# Substitutions in a minibinder designed against the Hoylesella arginine repressor

Target, the arginine repressor from Hoylesella: MGTRNRRIEALKTAIAQQELGSQEEILQAIAKRGFVVTQASLSRDLRLLRAVKVLGKNGRKVYELPDESSYKRVSQSRSTLEMPLTTGFESIHFSGNIAVIRTKPGYAASIAHHIDNSGVPEILGTIAGHDTIFALLTAGTMPAEAFKALTQIIPDLEQQ

Starting binder: MTVAEKIDLMRATNERQPRNVARIKARGAEVTPEELRRFVRLYGLMMRRNRRILARLEREAAQ

Computed backbone of the complex, before any changes:
Amino acid sequence: MGTRNRRIEALKTAIAQQELGSQEEILQAIAKRGFVVTQASLSRDLRLLRAVKVLGKNGRKVYELPDESSYKRVSQSRSTLEMPLTTGFESIHFSGNIAVIRTKPGYAASIAHHIDNSGVPEILGTIAGHDTIFALLTAGTMPAEAFKALTQIIPDLEQQ
Amino acid sequence: MTVAEKIDLMRATNERQPRNVARIKARGAEVTPEELRRFVRLYGLMMRRNRRILARLEREAAQ
């Protein structure tokens, strides 16, 4: 509840927002957020969080948390193994400031509800069908910004 | 998903969406009038399709 809970949240945030390949890099990242811990404490926290090392963008291994799975483009489907098998997402395309999301039949409502409740500032709101979602982008939001934001809340989201 | 679950989700979706669209219209200054009109047109098309699909699922459940 107190300092440990805030430390764990800072740790989750740091790993989610940065490519960190060593415990020393993680220590520096959370120190920047105001948390100074020993490597022993960090190692215990990483084990508690079930942190794994995966291949990062530039070919080196970086830490990733299983429950933090934003979809990552790596040579292996590790992120896919950490995701719910029944998300139902199929594809996303942008037409102007409308995102068109295709889903398996029956899954559009739950995904759209998740988007609406996630507080994504890039998305003004959604409408859902049986297998299709239309998401309206807020004014001035570029498709790439919306895609990045949606990737954080829909684990299966990838470029078509 | 079972047919019954698909029906429940579609009914809940159809019930929720008028409020969601009303909320979007109330924030209309965050998009251009043309963008809002286009989105409302897409909403109408989606609702017609949703009603057709719901009717089909209801017939399947009655077999």
């Amino acid at each position: 509840m107190g300092t440990r809970n805030r430390r764990i949240e800072a740790l989750k945030t740091a790993i989610a927002q940065q490519e960190l390949g060593s415990q020393e890099e993680i220590l520096q990242a959370i120190a920047k957020r105001g948390f100074v811990v020993t490597q022993a404490s960090l190692s215990r926290d990483l084990r508690l969080l079930r942190a794994v090392k995966v291949l990062g963008k530039n070919g080196r291994k970086v830490y990733e948390l299983p429950d933090e799975s934003s979809y990552k483009r790596v040579s292996q489907s590790r992120s896919t193994l950490e995701m719910p098998l029944t998300t139902g997402f199929e594809s996303i395309h942008f037409s102007g400031n409308i995102a068109v999301i295709r889903t398996k039949p029956g899954y559009a409502a739950s995904i759209a509800h998740h988007i609406d409740n996630s507080g994504v500032p890039e998305i003004l709101g959604t409408i859902a069908g049986h297998d299709t979602i239309f998401a309206l982008l807020t004014a001035g939001t570029m498709p790439a910004e919306a895609f990045k934001a949606l990737t954080q809340i829909i684990p299966d989201l990838e470029q078509q | 998903m079972t047919v019954a679950e698909k029906i429940d989700l579609m009914r809940a979706t159809n019930e929720r969406q008028p409020r969601n669209v009303a909320r979007i219209k109330a924030r209309g200054a965050e998009v251009t009038p043309e963008e809002l009109r286009r989105f409302v047109r897409l909403y109408g098309l989606m609702m017609r399709r949703n009603r057709r699909i719901l009717a089909r699922l209801e017939r399947e459940a009655a077999q």

All structures and binding outcomes described here come from computational prediction, and none has been measured.

## Mutant 1: Glu30→Asp and Leu42→Val

The binder with Glu30→Asp and Leu42→Val is predicted to be a weaker hit than the parent sequence, here the starting binder. Asp30 keeps a backbone hydrogen bond to target Ala139 but lies against target Thr138 instead of Leu124. Val42, in the second helix, still meets target Phe134. Both side chains are shorter and may fit less closely, but their effects cannot be separated.

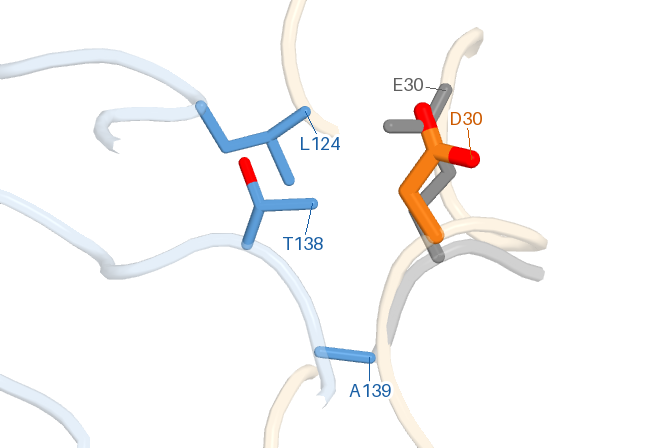
Glu30→Asp beside target Leu124, Thr138 and Ala139, with the old side chain in gray, the new one in orange and target residues in blue. The close-ups each come from a single predicted structure, whose polar contacts are dashed; the text goes by what most predictions agree on, which may be fewer bonds.

## Mutant 2: Ile53→Gly

For binding to the target, Ile53→Gly is predicted to be detrimental. Ile53, in the second helix, rests against target His130, whereas glycine makes no lasting contact. Losing this nonpolar cover for the histidine ring probably contributes, as may the low helix propensity of glycine.

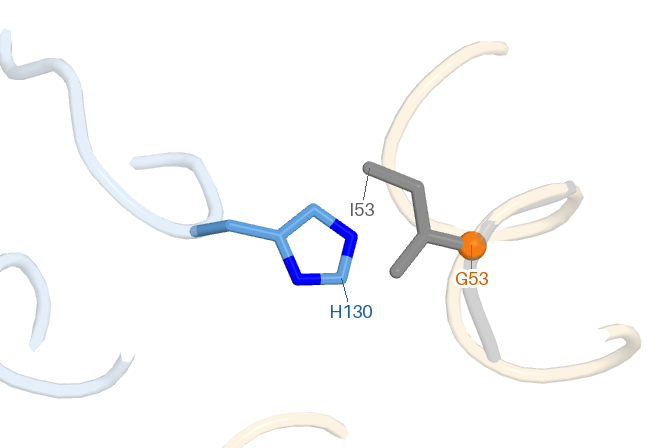
Ile53→Gly near target His130, with the old binder superimposed on the new pose.

## Mutant 3: Lys6→Leu and Val31→Ala

The Lys6→Leu, Val31→Ala variant is expected to leave the binder far less able to bind the target. In the parent sequence, Lys6 of the first helix grazes target Pro105, and Val31, in the loop between the helices, contacts target Leu124 and Leu136. The mutant cannot be placed reliably, so its contacts do not reveal which substitution is responsible.

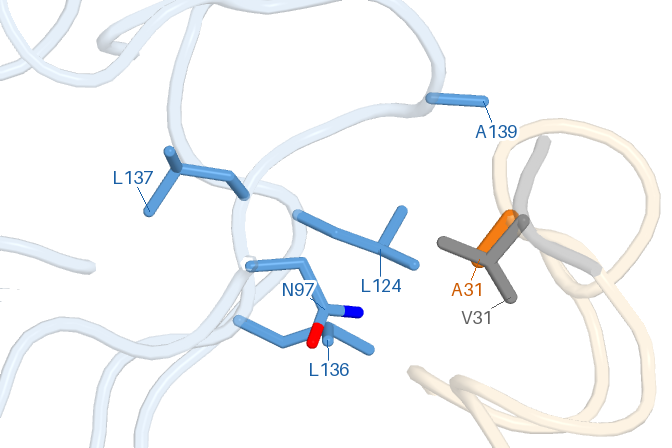
Val31→Ala with target Asn97, Leu124, Leu136, Leu137 and Ala139.

## Mutant 4: Tyr43→His

The binder with Tyr43→His is modelled as a weaker hit than the parent sequence. Both rings contact target Ile127 from the second helix, but the smaller, more polar histidine may suit that aliphatic side chain less well. In the first helix, binder Thr13 also loses contact with target Ala109, and binder Asn20 loses its hydrogen bond to target Asp116.

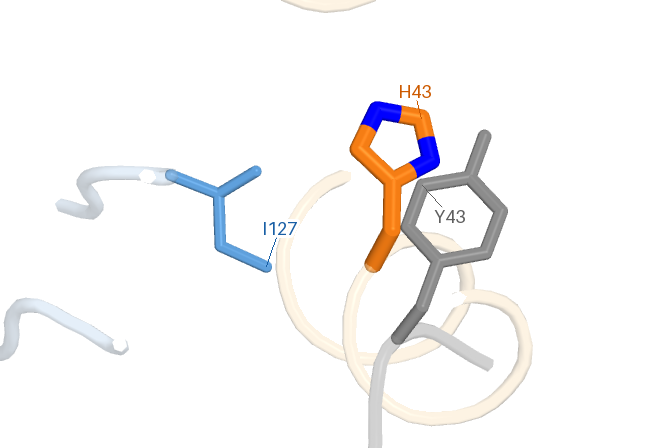
Tyr43→His beside target Ile127.

## Mutant 5: Thr13→Val and Arg16→Ser

Together, Thr13→Val and Arg16→Ser in the first helix are predicted to be detrimental to binding. Val13 retains the threonine's contact with target Ala109 but not with Ala128. Ser16, short and uncharged, cannot reproduce the arginine's salt bridge to target Asp116, and binder Met1 also parts from target Tyr107. The decline cannot be assigned to any one of these losses.

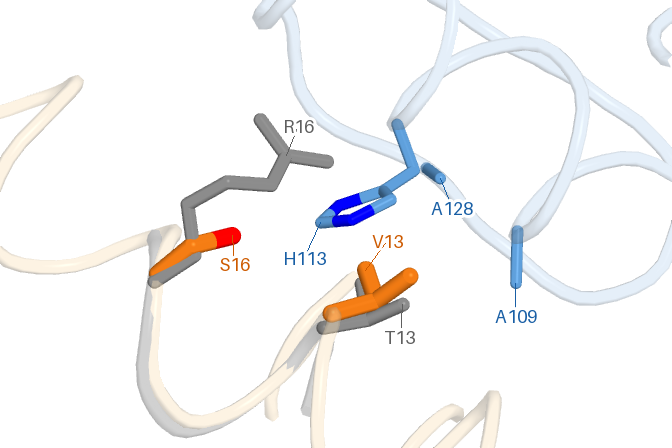
Thr13→Val and Arg16→Ser near target Ala109, His113 and Ala128, with the old binder superimposed on the new pose.

## Mutant 6: Lys6→Leu

The Lys6→Leu variant is expected to be less able to bind the target. As in mutant 3, no dependable binding arrangement emerges, so this substitution alone is enough to unsettle the prediction. The faint contact of Lys6 with target Pro105 does not explain this, although a flexible, charged side chain may suit the interface edge better than leucine.

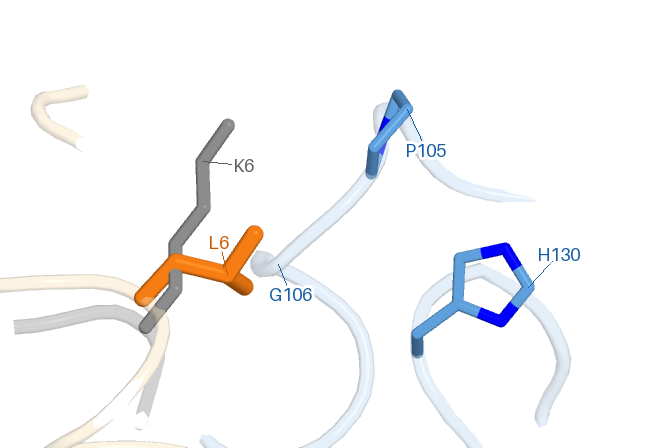
Lys6→Leu near target Pro105, Gly106 and His130.

## Mutant 7: Met1→Gln and Arg27→Leu

The binder with Met1→Gln and Arg27→Leu is a weaker predicted hit than the parent sequence. The terminal methionine lies against target Gly106 and Tyr107, while the more polar glutamine only brushes Gly106. Leu27, late in the first helix, keeps the arginine's contact with target Leu124 and adds one with target Arg47. Either change could account for the result.

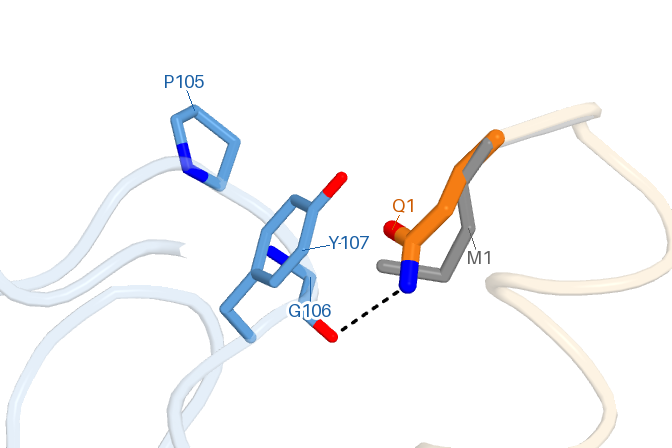
Met1→Gln near target Pro105, Gly106 and Tyr107, with the old binder superimposed on the new pose.

## Mutant 8: Gln17→Asn and Val31→Ala

For binding to the target, Gln17→Asn with Val31→Ala is predicted to be highly beneficial. Asn17, in the first helix, preserves the contact with target Ile127 and the hydrogen bond to the backbone of target Ala128, though it no longer nestles against that alanine. Ala31 only skims target Leu124, Leu136 and Ala139. Binder Met1, Thr13 and Asn50 lose contacts with target Tyr107, Ala109 and Gly129, respectively.

These contacts do not explain the gain. Smaller side chains may let the binder seat more easily, but neither substitution is tested alone. This mutant becomes the parent sequence.

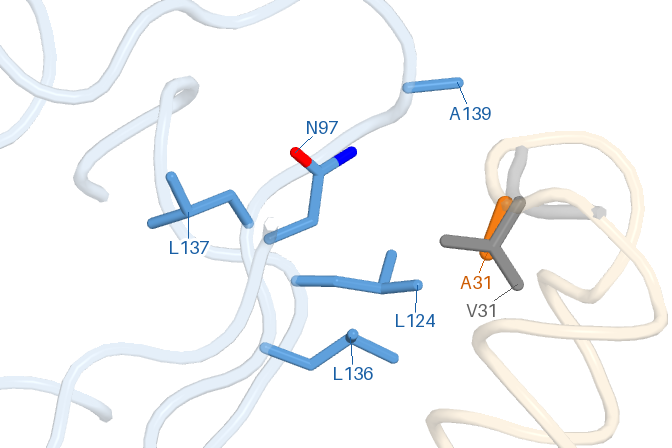
Val31→Ala with target Asn97, Leu124, Leu136, Leu137 and Ala139.

## Mutant 9: Val21→Ser

The Val21→Ser variant is expected to leave the binder less able to bind the target. Either residue at this first-helix position makes only marginal contact with target Ile127. Binder Met1 and Lys6 gain contacts with target Tyr107 and His130, but binder Phe39 loses target Thr126 and Ala135. The nonpolar valine may therefore act indirectly, by supporting the hydrophobic patch around Phe39.

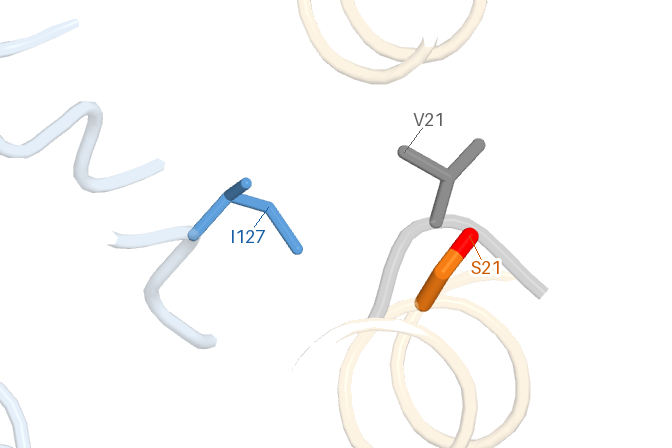
Val21→Ser near target Ile127.

## Mutant 10: Leu9→Val

The binder with Leu9→Val is predicted to be a stronger hit than the parent sequence. Leu9, in the first helix, presses against target Gly106 and Ala109, which the shorter valine only just reaches. Binder Lys6 meanwhile gains contact with target His130. Less bulk here may let the helix settle more comfortably. The substitution joins Asn17 and Ala31 in the parent sequence.

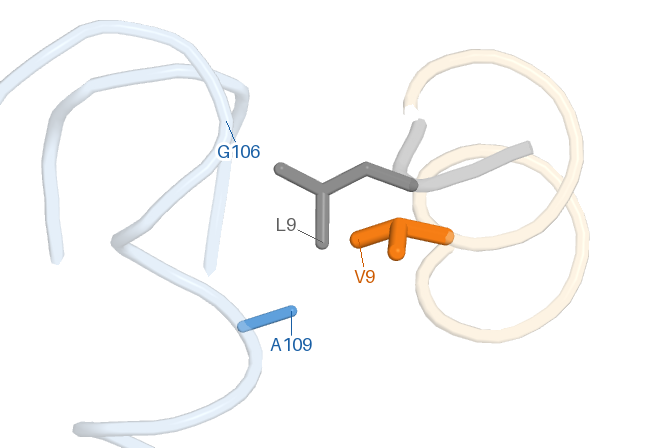
Leu9→Val beside target Gly106 and Ala109.

## Mutant 11: Arg27→Phe

Arg27→Phe is computed to be detrimental to binding. Arg27 contacts target Leu124, whereas Phe27 lies against target Ser43, Leu46 and Arg47 and forms a backbone hydrogen bond to Ser43. Binder Ala26 and Ala29 newly engage target Gln23 and Gln39, and binder Arg16 hydrogen-bonds to target His113. The ring appears to recruit the target's N-terminal region, without compensating for the loss of the arginine.

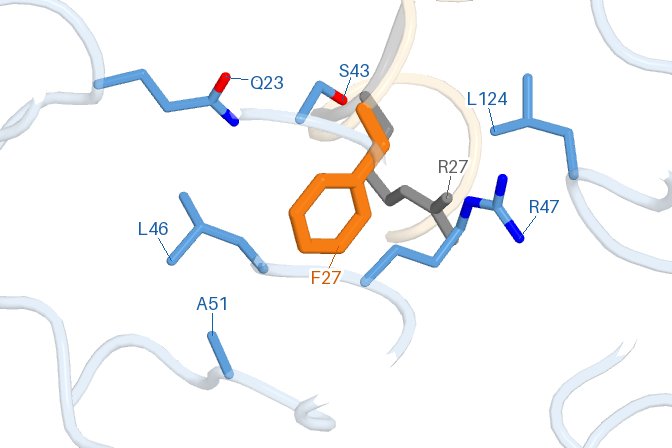
Arg27→Phe with target Gln23, Ser43, Leu46, Arg47, Ala51 and Leu124, with the old binder superimposed on the new pose.

## Mutant 12: Arg27→Phe and Glu35→Gln

The Arg27→Phe, Glu35→Gln variant is expected to be less able to bind the target. Phe27 again exchanges target Leu124 for Ser43, Leu46 and Arg47, and binder Arg23 gains a hydrogen bond to the backbone of target Ala51. Gln35, in the second helix, contacts target Asn97 as the glutamate does. Removing this charge does not rescue the phenylalanine substitution.

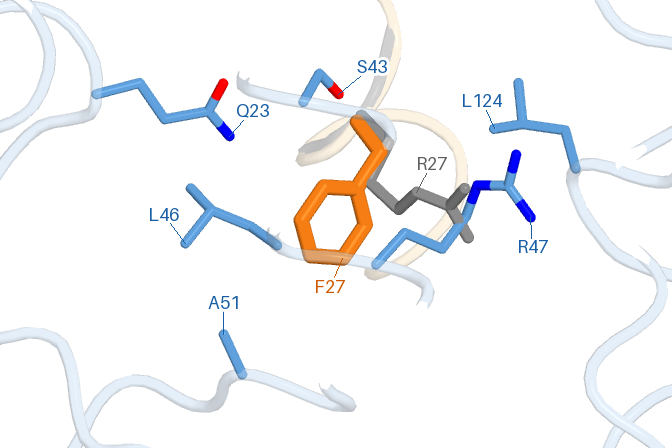
Arg27→Phe with target Gln23, Ser43, Leu46, Arg47, Ala51 and Leu124, with the old binder superimposed on the new pose.

## Mutant 13: Arg16→Gln

The binder with Arg16→Gln is predicted to be a comparable hit to the parent sequence. In this background, Arg16 leans on target His113 rather than pairing with Asp116, and glutamine makes no persistent contact. The histidine contact and the positive charge thus seem dispensable here. The parent sequence retains arginine.

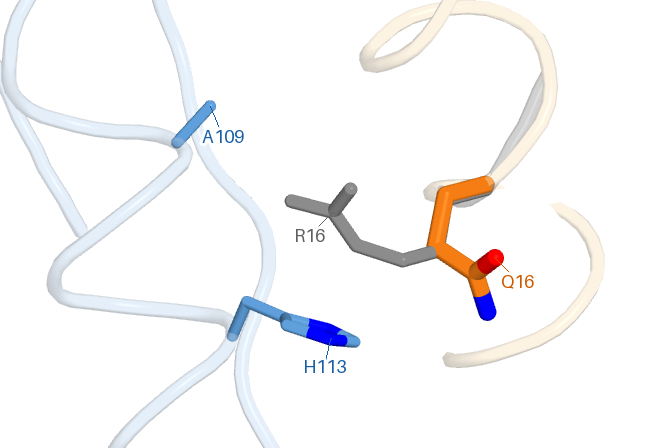
Arg16→Gln near target Ala109 and His113.

## Mutant 14: Asn17→Tyr and Arg49→Thr

For binding to the target, Asn17→Tyr with Arg49→Thr is predicted to be strongly detrimental. Asn17 sits against target Ile127 and hydrogen-bonds to the backbone of Ala128, while Arg49, in the second helix, has no stable target partner in the parent sequence. The mutant's placement is uncertain. Crowding by the tyrosine ring is plausible, but a contribution from Thr49 cannot be excluded.

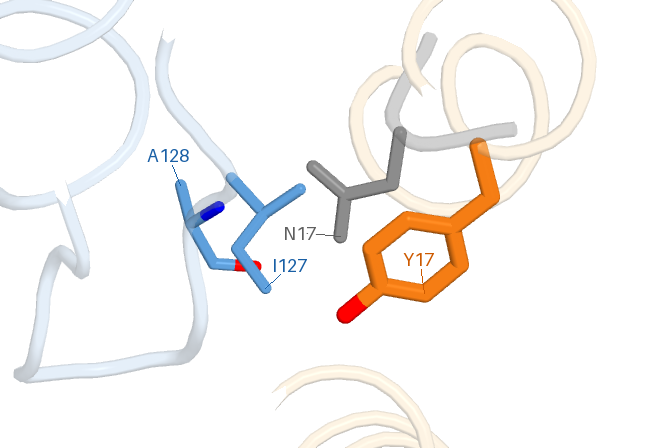
Asn17→Tyr near target Ile127 and Ala128, with the variant superimposed on the earlier design's pose.

## Mutant 15: Thr13→Gly and Leu42→Val

The Thr13→Gly, Leu42→Val variant is expected to leave the binder far less able to bind the target. Gly13 gives up the threonine's contact with target Ala128 and only grazes Ala109. Val42 keeps target Phe134 but loses Ile98, and binder Phe39 loses target Thr126. Both substitutions thin the interface and replace a residue with a poorer helix former, so both may contribute.

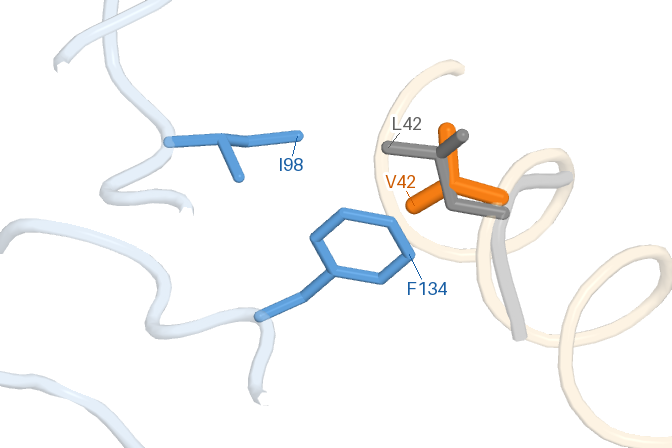
Leu42→Val beside target Ile98 and Phe134.

## Mutant 16: Asn17→Lys

The binder with Asn17→Lys is predicted to be a much weaker hit than the parent sequence. The asparagine's interactions with target Ile127 and the Ala128 backbone give way to a complex that cannot be modelled with confidence. This single substitution shows that position 17 is sensitive, probably because a long, charged side chain fits poorly where a neutral amide meets the target strand.

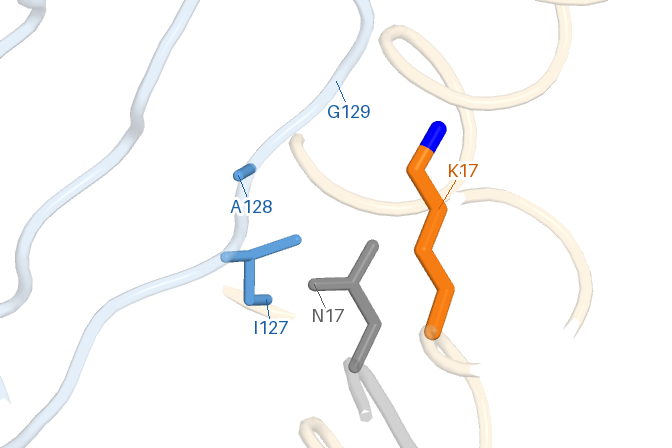
Asn17→Lys near target Ile127, Ala128 and Gly129.

## Final design and requirements of the target

The best design is mutant 10, which carries Leu9→Val, Gln17→Asn and Val31→Ala. It has a confidently modelled interface and is predicted to bind far better than the starting binder.

Final sequence: MTVAEKIDVMRATNERNPRNVARIKARGAEATPEELRRFVRLYGLMMRRNRRILARLEREAAQ

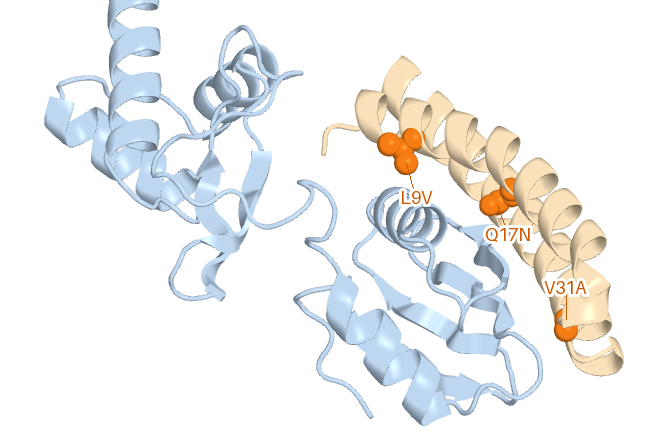
The final complex, with the target in pale blue, the binder in pale orange and side chains that differ from the start as orange spheres.

The predictions favor nonpolar coverage of the target's strands. Binder Phe39, Leu42, Tyr43 and Met46 together cover target Ile98, Ile127, Phe134 and Leu136, while binder Ile24, Arg27 and Glu30 meet target Leu124. Binder Lys6, Met10 and Ile53 flank target His130. Of these, Lys6, Arg27, Tyr43 and Ile53 are supported by single substitutions, as is the nearby Val21.

Neutral amides supply hydrogen bonds to the target backbone, from binder Asn17 and Asn50 to Ala128 and from binder Asn20 to Thr126. Binder Arg38 bonds to target Ser95. Only position 17 among these is varied, and the predictions favor a compact amide there, accompanied by alanine at binder position 31. Valine is preferred to leucine at position 9, and position 16 tolerates glutamine.

The predictions disfavor lysine at binder position 17, leucine at 6, serine at 21, phenylalanine at 27, histidine at 43 and glycine at 53. Tyrosine at 17, valine at 42 and replacements of Thr13 also warrant caution, although each is tested only alongside another substitution. Additional contacts with the target's N-terminal region bring no predicted advantage in these mutants.